Engineer: A methionine at the end of a helix, just past a pair of cysteines, marks this site on a cytochrome c5 family protein. The binder is a 93-residue minibinder.

Target: MHSQAANADAPHNNQSTKPYKGRAVEQIYNTYCIACHMSGVAGAPRFGHAEDWQPHVDKGIEVLLEHVITGFKAMPPRGICSDCSDEELLHTIHYMIDQSQ

Starting binder: SAELERLRRIFMNSLLQFMEKLAKYLKEAGSDEEAAARLARELAEAGVEYLDGKLQREVLRRIKKRAKKVKNPVEKKFYEAFLEIMEEAIAAQ

The two are predicted to dock like this:
């Protein structure tokens, strides 16, 4: 089953505490992440491959976000998206994990 | 199909943008040339796998242009290693 990628815009209505106002996560993925995460460059966990993501999921979302922000092994800081906010990165990580289950 | 062509162009555009920013990052980080070459080869192999011949030739043309402009040894090695793989793959078609 292919992920039914959302339209470029997902409805912005997650709760009243902190609405997500960032870019559509599919757009972030397609712009900054797909080149490495579709193909598995340098051991990047591949989009759509649950086995690749399991060790990272086991570490916890907070560790994953920290690694994305600072860089991890061959992955450069913020996946080279210097204007992505921490919240945008977090939602994109969730998107990749969700689409890889 | 039209959807496959769209996805290939999304991948190509992401690859080209990522390579430009990665090359600058590797220069700024002071990465060694062989590490840069290894990353470039993996990116080229991804380009071979996910792009058709038309888009592979477009990527080749654009990366050759970049390779001529850069003077830093890490950036140059990065682009040259990429071109080696891409040129070899295109010639085998």
């Amino acid at each position: 089953m292919h992920s039914q990628a959302a339209n470029a815009d997902a409805p912005h209505n997650n709760q009243s505490t902190k609405p997500y106002k960032g870019r559509a996560v599919e757009q972030i993925y397609n712009t900054y992440c797909i080149a490495c995460h579709m193909s598995g460059v340098a051991g990047a966990p591949r989009f759509g491959h649950a086995e690749d993501w399991q060790p990272h999921v086991d570490k916890g979302i907070e560790v994953l976000l920290e690694h994305v922000i600072t860089g991890f092994k061959a992955m450069p800081p913020r996946g080279i998206c210097s204007d992505c906010s921490d919240e945008e990165l977090l939602h994109t990580i969730h998107y990749m994990i969700d689409q890889s289950q | 199909s039209a959807e496959l062509e769209r996805l290939r162009r999304i991948f190509m555009n992401s690859l080209l943008q990522f390579m430009e920013k990665l090359a600058k990052y590797l220069k700024e980080a002071g990465s060694d040339e062989e590490a840069a070459a290894r990353l470039a080869r993996e990116l080229a192999e991804a380009g071979v796998e996910y792009l058709d011949g038309k888009l592979q030739r477009e990527v080749l043309r654009r990366i050759k242009k970049r390779a001529k402009k850069v003077k830093n040894p890490v950036e140059k090695k990065f682009y040259e290693a990429f071109l080696e793989i891409m040129e070899e793959a295109i010639a085998a078609q």

Analyst: None of these binders has been made or assayed, so every structure and outcome is a prediction. The binder meets the target with its first two helices. Each mutant is compared with the reference, the best design so far.

Engineer: Say we put Leu43Ser into the binder. Gain, loss, or no real change in binding?

Analyst: A large predicted loss. Leu43, on the second helix, rests against Val41 in a target loop, and the serine mutant cannot be placed reliably. A small polar side chain probably cannot replace that hydrophobic contact.

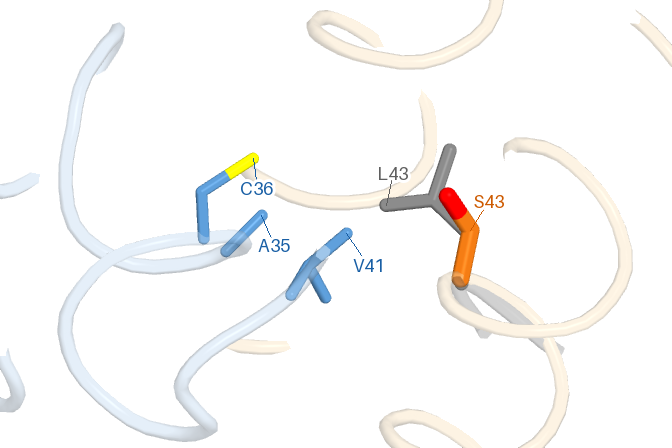
Leu43Ser near target Ala35, Cys36 and Val41, with the old side chain gray, the new one orange and target residues blue. The close-ups each come from a single predicted structure, whose polar contacts are dashed; some don't hold up in repeat predictions, and the text doesn't count them.

Engineer: What does Tyr25Trp do to the interaction?

Analyst: It is predicted to loosen it. On the binder's first helix, either ring lies against target Pro76 and Pro77, so the contacts don't explain the drop.

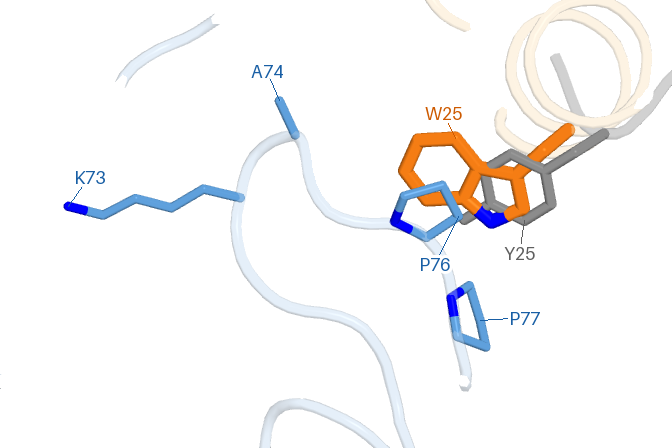
Tyr25Trp beside target Lys73, Ala74, Pro76 and Pro77.

Engineer: How do Ser14His, Gln17Val and Tyr50Met together affect the favourability of binding?

Analyst: It goes down sharply in the predictions. In the reference, Ser14 hydrogen-bonds to the target backbone at Asn30 and Thr31, Gln17 does so at Thr31, and Tyr50 covers target Met38 and Ser39. The mutant has no dependable binding mode, and the blame can't be divided.

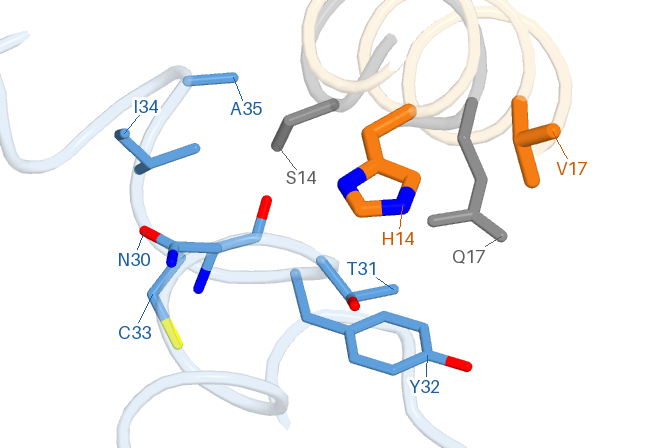
Ser14His and Gln17Val along the target from Asn30 to Ala35.

Engineer: Say we engineer in Ala46Leu. Gain, loss, or neither?

Analyst: A large computed loss. Ala46, on the binder's second helix, only grazes target Ser39 and Val41. With leucine, no convincing complex emerges, which suggests there is little room for a longer side chain.

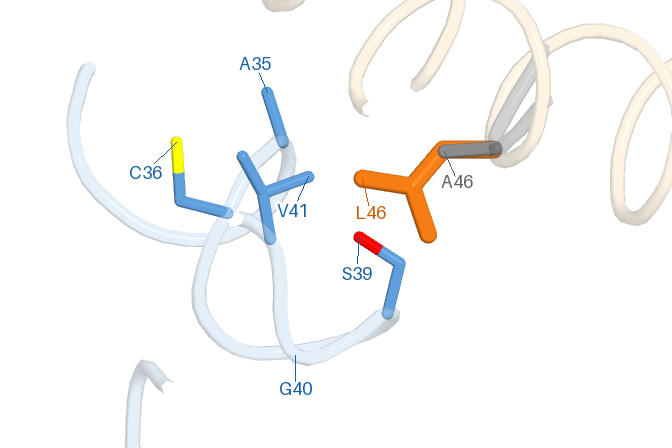
Ala46Leu, laid onto the earlier design's pose, near target Ala35, Ser39 and Val41.

Engineer: What do Ser14Met, Glu42Val and Ala46His do to the interaction?

Analyst: They are expected to loosen it greatly. Binder Glu42 normally touches target Val41 and hydrogen-bonds to the backbone of Ala42. Valine's side chain cannot make that bond, and positions 14 and 46 both gain bulk. Any of these could matter, since the mutant's placement is uncertain.

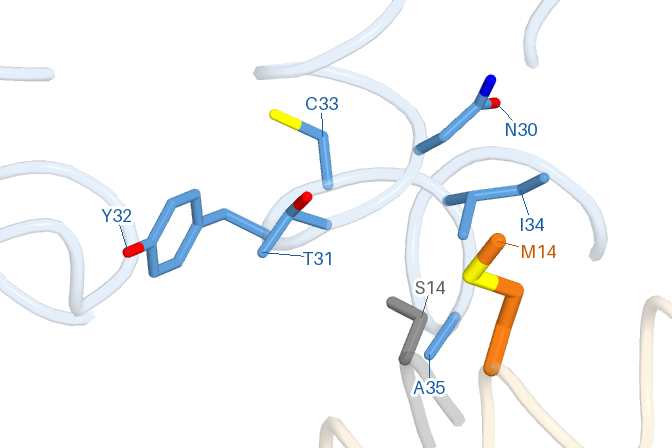
Ser14Met beside target Asn30, Thr31, Ile34 and Ala35.

Engineer: How does favourability respond to Phe11Pro, Phe18Ile and Ala46Phe?

Analyst: It is predicted to go down. In the reference, Phe11 lies over target Ile34, Ala35 and Met38, and Phe18 meets Cys36, Pro76 and Ile80. The mutant gives no trustworthy contacts to compare. Losing those rings, putting proline in a helix and crowding position 46 are all plausible causes.

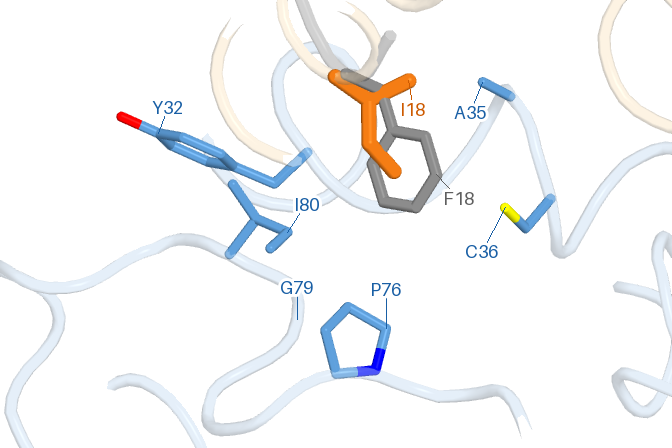
Phe18Ile among target Tyr32, Cys36, Pro76 and Ile80.

Engineer: Say we make Phe18Gln. Gain, loss, or no real change?

Analyst: A large predicted gain, and this mutant becomes the reference. In place of the ring's hydrophobic contacts, glutamine leans on target Tyr32 and hydrogen-bonds to the backbone of Tyr32 and Gly79. Its amide probably satisfies polar backbone groups that a phenyl ring can only cover.

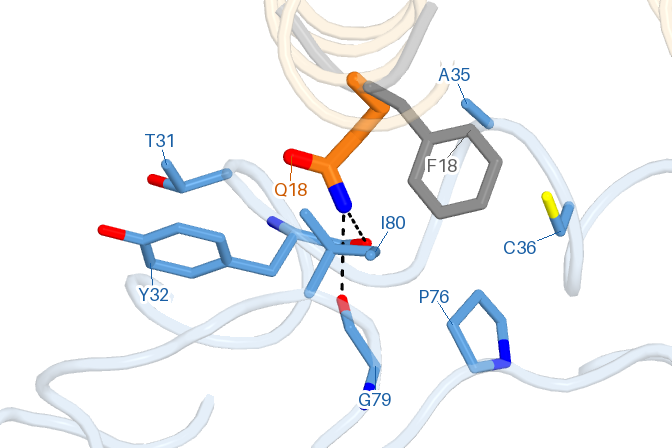
Phe18Gln among target Tyr32, Cys36, Pro76, Gly79 and Ile80.

Engineer: What does Tyr50Ile do to the interaction?

Analyst: It tightens the modelled interaction and is carried forward. Isoleucine, on the second helix, stays against target Met38 but gives up tyrosine's hydrogen bond to that residue's backbone and its contact with Ser39. Elsewhere, binder Leu7 reaches Met38, and Gln18 replaces Leu15 against target Ala35. The smaller side chain may let the helices settle more snugly.

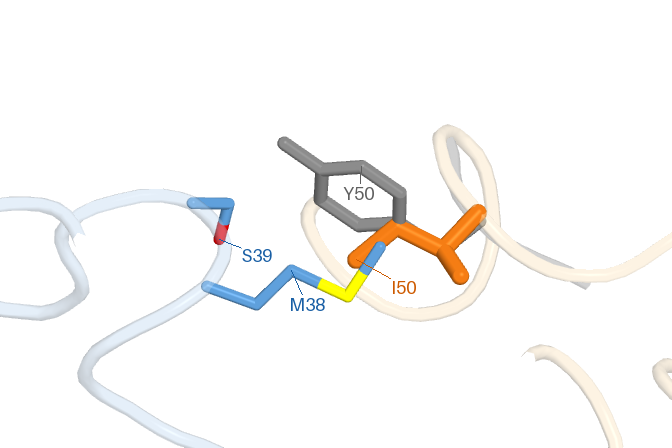
Tyr50Ile beside target Met38 and Ser39.

Engineer: On this reference, how does Tyr25Trp affect the favourability of binding?

Analyst: It is essentially unaffected in the predictions, so tyrosine stays. Both rings contact target Pro76, Pro77 and Ile80. The same mutation sets the starting binder back, so its effect seems to depend on the rest of the interface.

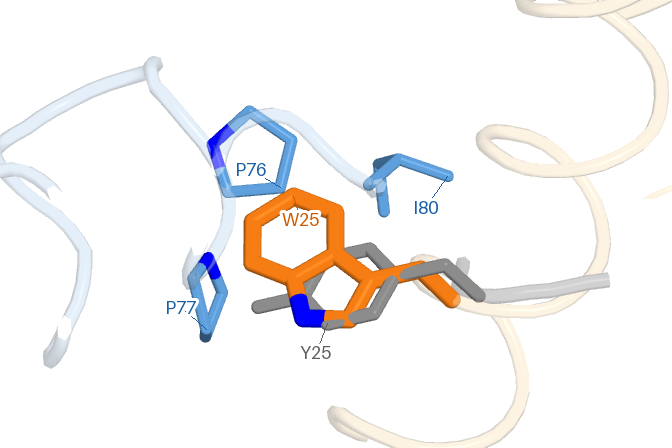
Tyr25Trp beside target Pro76, Pro77 and Ile80.

Engineer: Say we introduce Leu7Ile. Gain, loss, or neither?

Analyst: No real change is predicted, and Leu7 remains. Either isomer reaches target Met38 from the first helix. Binder Leu15 picks up contact with target Ala35, and Glu42 with target Ala42, without evident benefit.

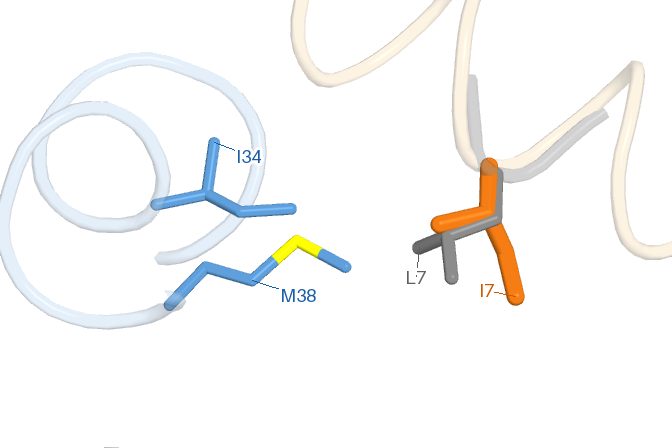
Leu7Ile near target Ile34 and Met38.

Engineer: What do Leu7Trp, Ser14Gln and Glu42Met do to the interaction?

Analyst: They loosen it severely, by prediction. The reference has Leu7 against target Met38, with Ser14 and Glu42 bonded to the target backbone at Thr31 and Ala42 respectively. The mutant finds no clear seat. Extra bulk or lost hydrogen bonds could be responsible, but no mutation can be singled out.

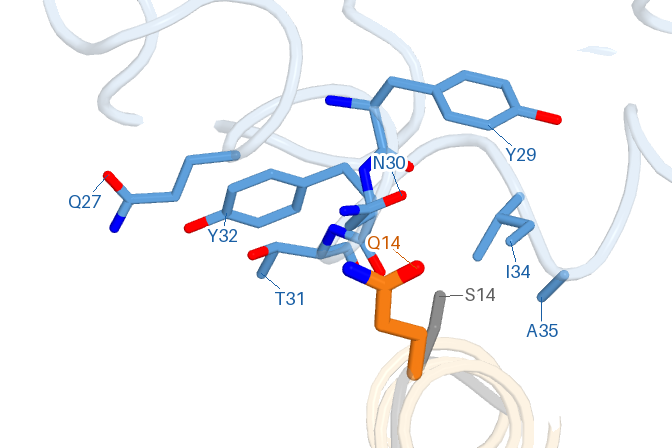
Ser14Gln, laid onto the earlier design's pose, near target Asn30, Thr31, Ile34 and Ala35.

Engineer: How is favourability affected by Gln17Leu, Ala23Pro and Tyr25Trp?

Analyst: It is computed to go up, and all three enter the reference. Leu17 trades a hydrogen bond to the backbone of target Thr31 for hydrophobic contact with Tyr32 and Ile80. Trp25 keeps the target prolines and exchanges Ile80 for Ala74. Position 23 has no lasting target contact before or after. Binder Gln18 shifts too, resting against Ile80 instead of Tyr32 and Ala35 and losing its bond to Gly79. Tyr25Trp alone makes little difference on the same reference, so the benefit presumably needs at least one of its companions.

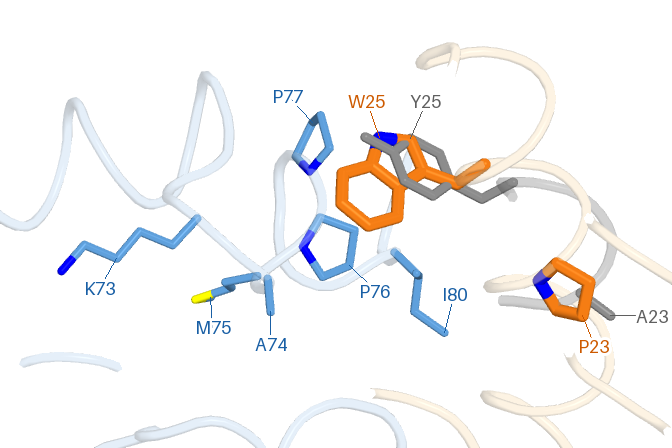
Tyr25Trp and Ala23Pro, with target Ala74, Pro76, Pro77 and Ile80.

Engineer: Say we put in Ile50Thr. Gain, loss, or no real change?

Analyst: No real change in predicted binding, so Ile50 stays. Threonine is also branched and still touches target Met38, which suggests a compact side chain is enough here.

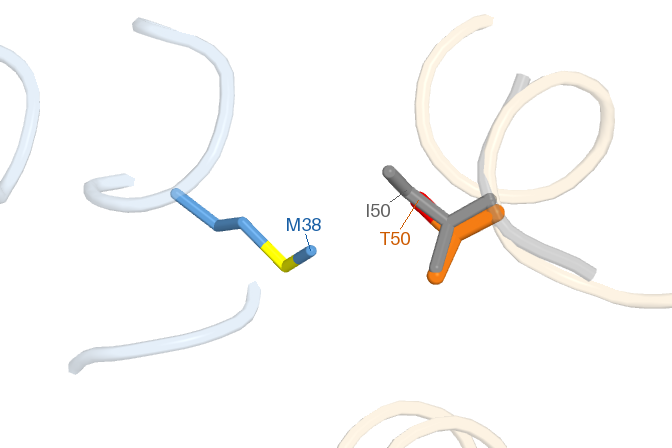
Ile50Thr beside target Met38.

Engineer: What does Ala46Asp do to the interaction?

Analyst: It is predicted to loosen it. Alanine just brushes target Ala35, Ser39 and Val41, while aspartate hydrogen-bonds to Ser39. That bond probably fails to repay the cost of fitting a larger, charged group into a tight space. Limited room would also account for the leucine result.

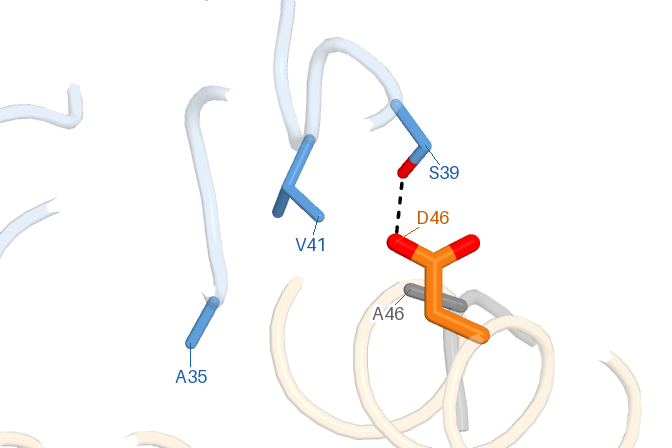
Ala46Asp among target Ala35, Ser39 and Val41.

Engineer: How does Phe11Val affect the thermodynamic favourability of binding?

Analyst: It stays about level in the predictions, and Phe11 is retained. Valine keeps target Ile34 but no longer reaches Ala35 or Met38. Those extra ring contacts appear dispensable.

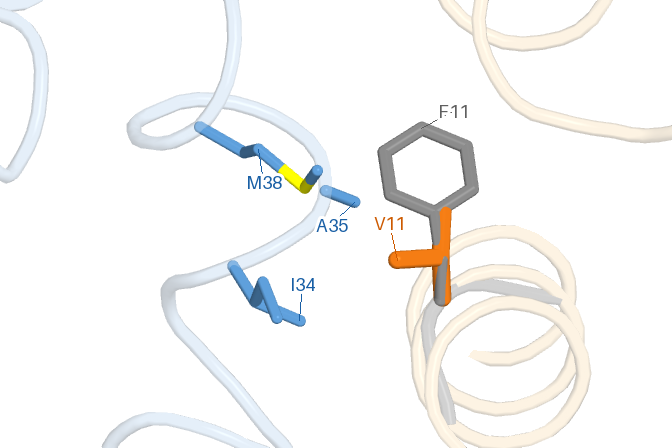
Phe11Val beside target Ile34, Ala35 and Met38.

Engineer: Say we engineer in Ser14Ala. Gain, loss, or neither?

Analyst: Neither, as modelled, so Ser14 stays. Serine here hydrogen-bonds to the target backbone at Thr31 and Ala35, whereas alanine only skims that helix. The bonds may be worth little more than those the same groups would make with water.

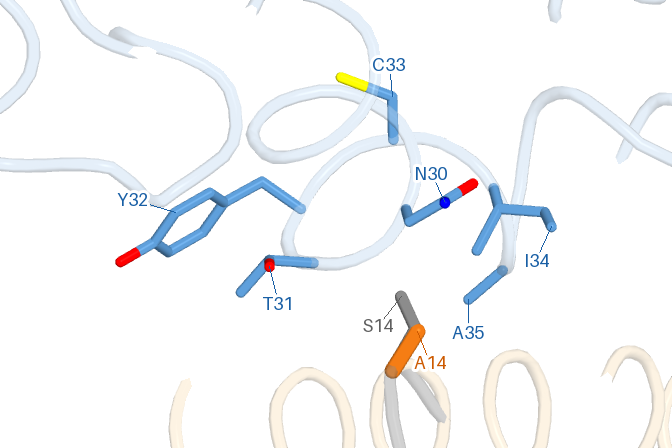
Ser14Ala near target Asn30, Thr31, Ile34 and Ala35.

Engineer: What does Phe11Trp do to the interaction?

Analyst: Nothing notable; the predicted interaction holds, as does the reference. Tryptophan keeps phenylalanine's contacts and adds hydrogen bonding to the backbone of target Ile34 and Ala35, while binder Trp25 loses target Ala74. Taken with valine, this suggests position 11 accepts a wide range of sizes.

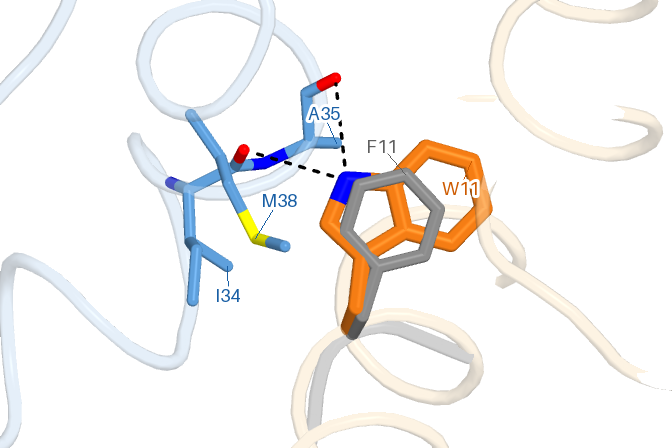
Phe11Trp beside target Ile34, Ala35 and Met38.

Engineer: How is favourability affected by Leu17Ile?

Analyst: It is expected to stay much the same, and Leu17 remains. Isoleucine holds target Tyr32 but lets go of Ile80. Binder Gln18 also leaves Ile80, and Trp25 leaves Ala74, but binder Leu22 now meets Ile80, perhaps compensating.

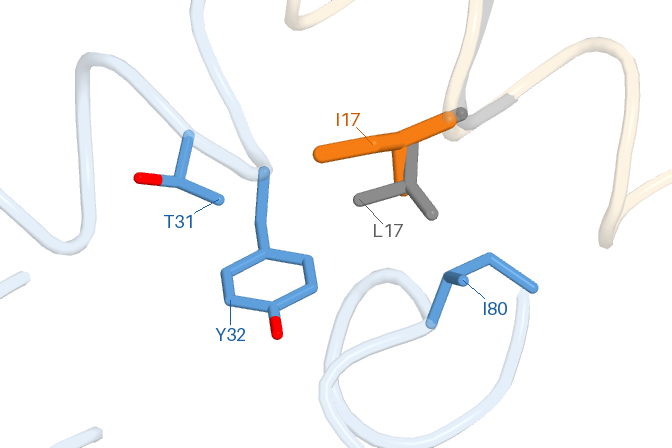
Leu17Ile near target Thr31, Tyr32 and Ile80.

Engineer: Say we make Ile10Gly. Gain, loss, or no real change?

Analyst: A predicted loss. Ile10, on the first helix, lies against target Asn30 and Ile34. Glycine hardly reaches Asn30, and binder Leu7 comes away from target Met38. Lost hydrophobic surface and a floppier helix are both likely contributors.

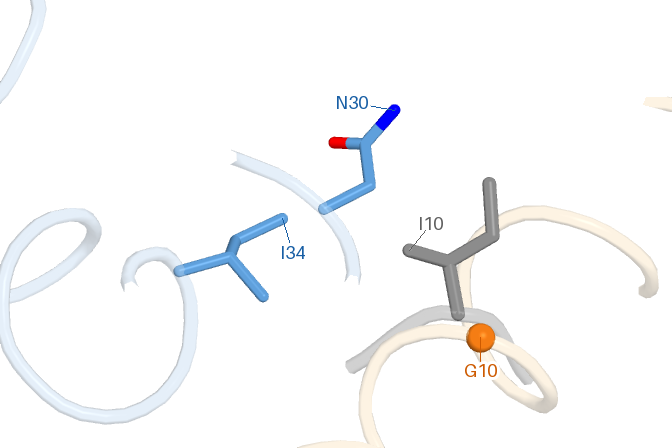
Ile10Gly beside target Asn30 and Ile34.

Engineer: Which design comes out best overall?

Analyst: The one carrying Gln17Leu, Phe18Gln, Ala23Pro, Tyr25Trp and Tyr50Ile. It is predicted to bind far better than the start, and its interface is modelled with confidence.

Its sequence: SAELERLRRIFMNSLLLQMEKLPKWLKEAGSDEEAAARLARELAEAGVEILDGKLQREVLRRIKKRAKKVKNPVEKKFYEAFLEIMEEAIAAQ

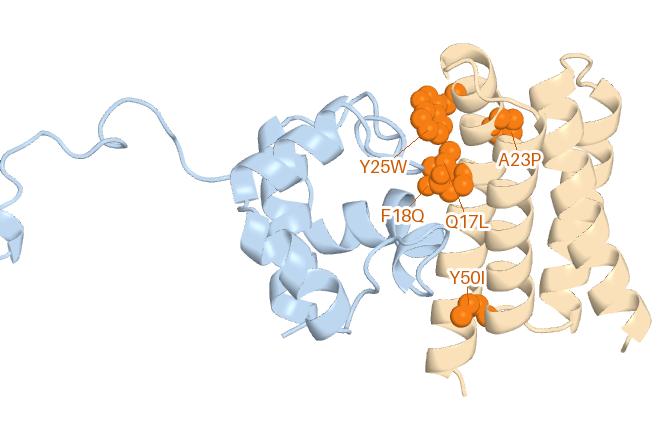
The whole final complex, with the target pale blue, the binder pale orange and side chains that differ from the start as orange spheres.

Engineer: So what does this target want from a binder?

Analyst: Most clearly, the predictions favour glutamine over phenylalanine at binder position 18, where an amide can bond to the backbone of target Tyr32. Around it they favour nonpolar contact: isoleucine at 10 against target Asn30 and Ile34, leucine or isoleucine at 17 against Tyr32, and an aromatic ring at 25 over Pro76 and Pro77, though tryptophan alone offers no advantage over tyrosine.

On the second helix they favour leucine at 43 against target Val41, a small alanine at 46, and compact isoleucine or threonine at 50 against target Met38. Binder Glu42 bonds to the backbone of target Ala42, but it is never changed alone, so its worth is uncertain. There is latitude at binder position 7 for leucine or isoleucine, at 11 for valine, phenylalanine or tryptophan, and at 14 for serine or alanine.

The predictions argue against stripping the hydrophobic side chain from 10 or 43, and against adding bulk or charge at 46. Larger residues at 14 are suspect too, though they appear only alongside other mutations. An added hydrogen bond is not by itself a reason to expect tighter binding.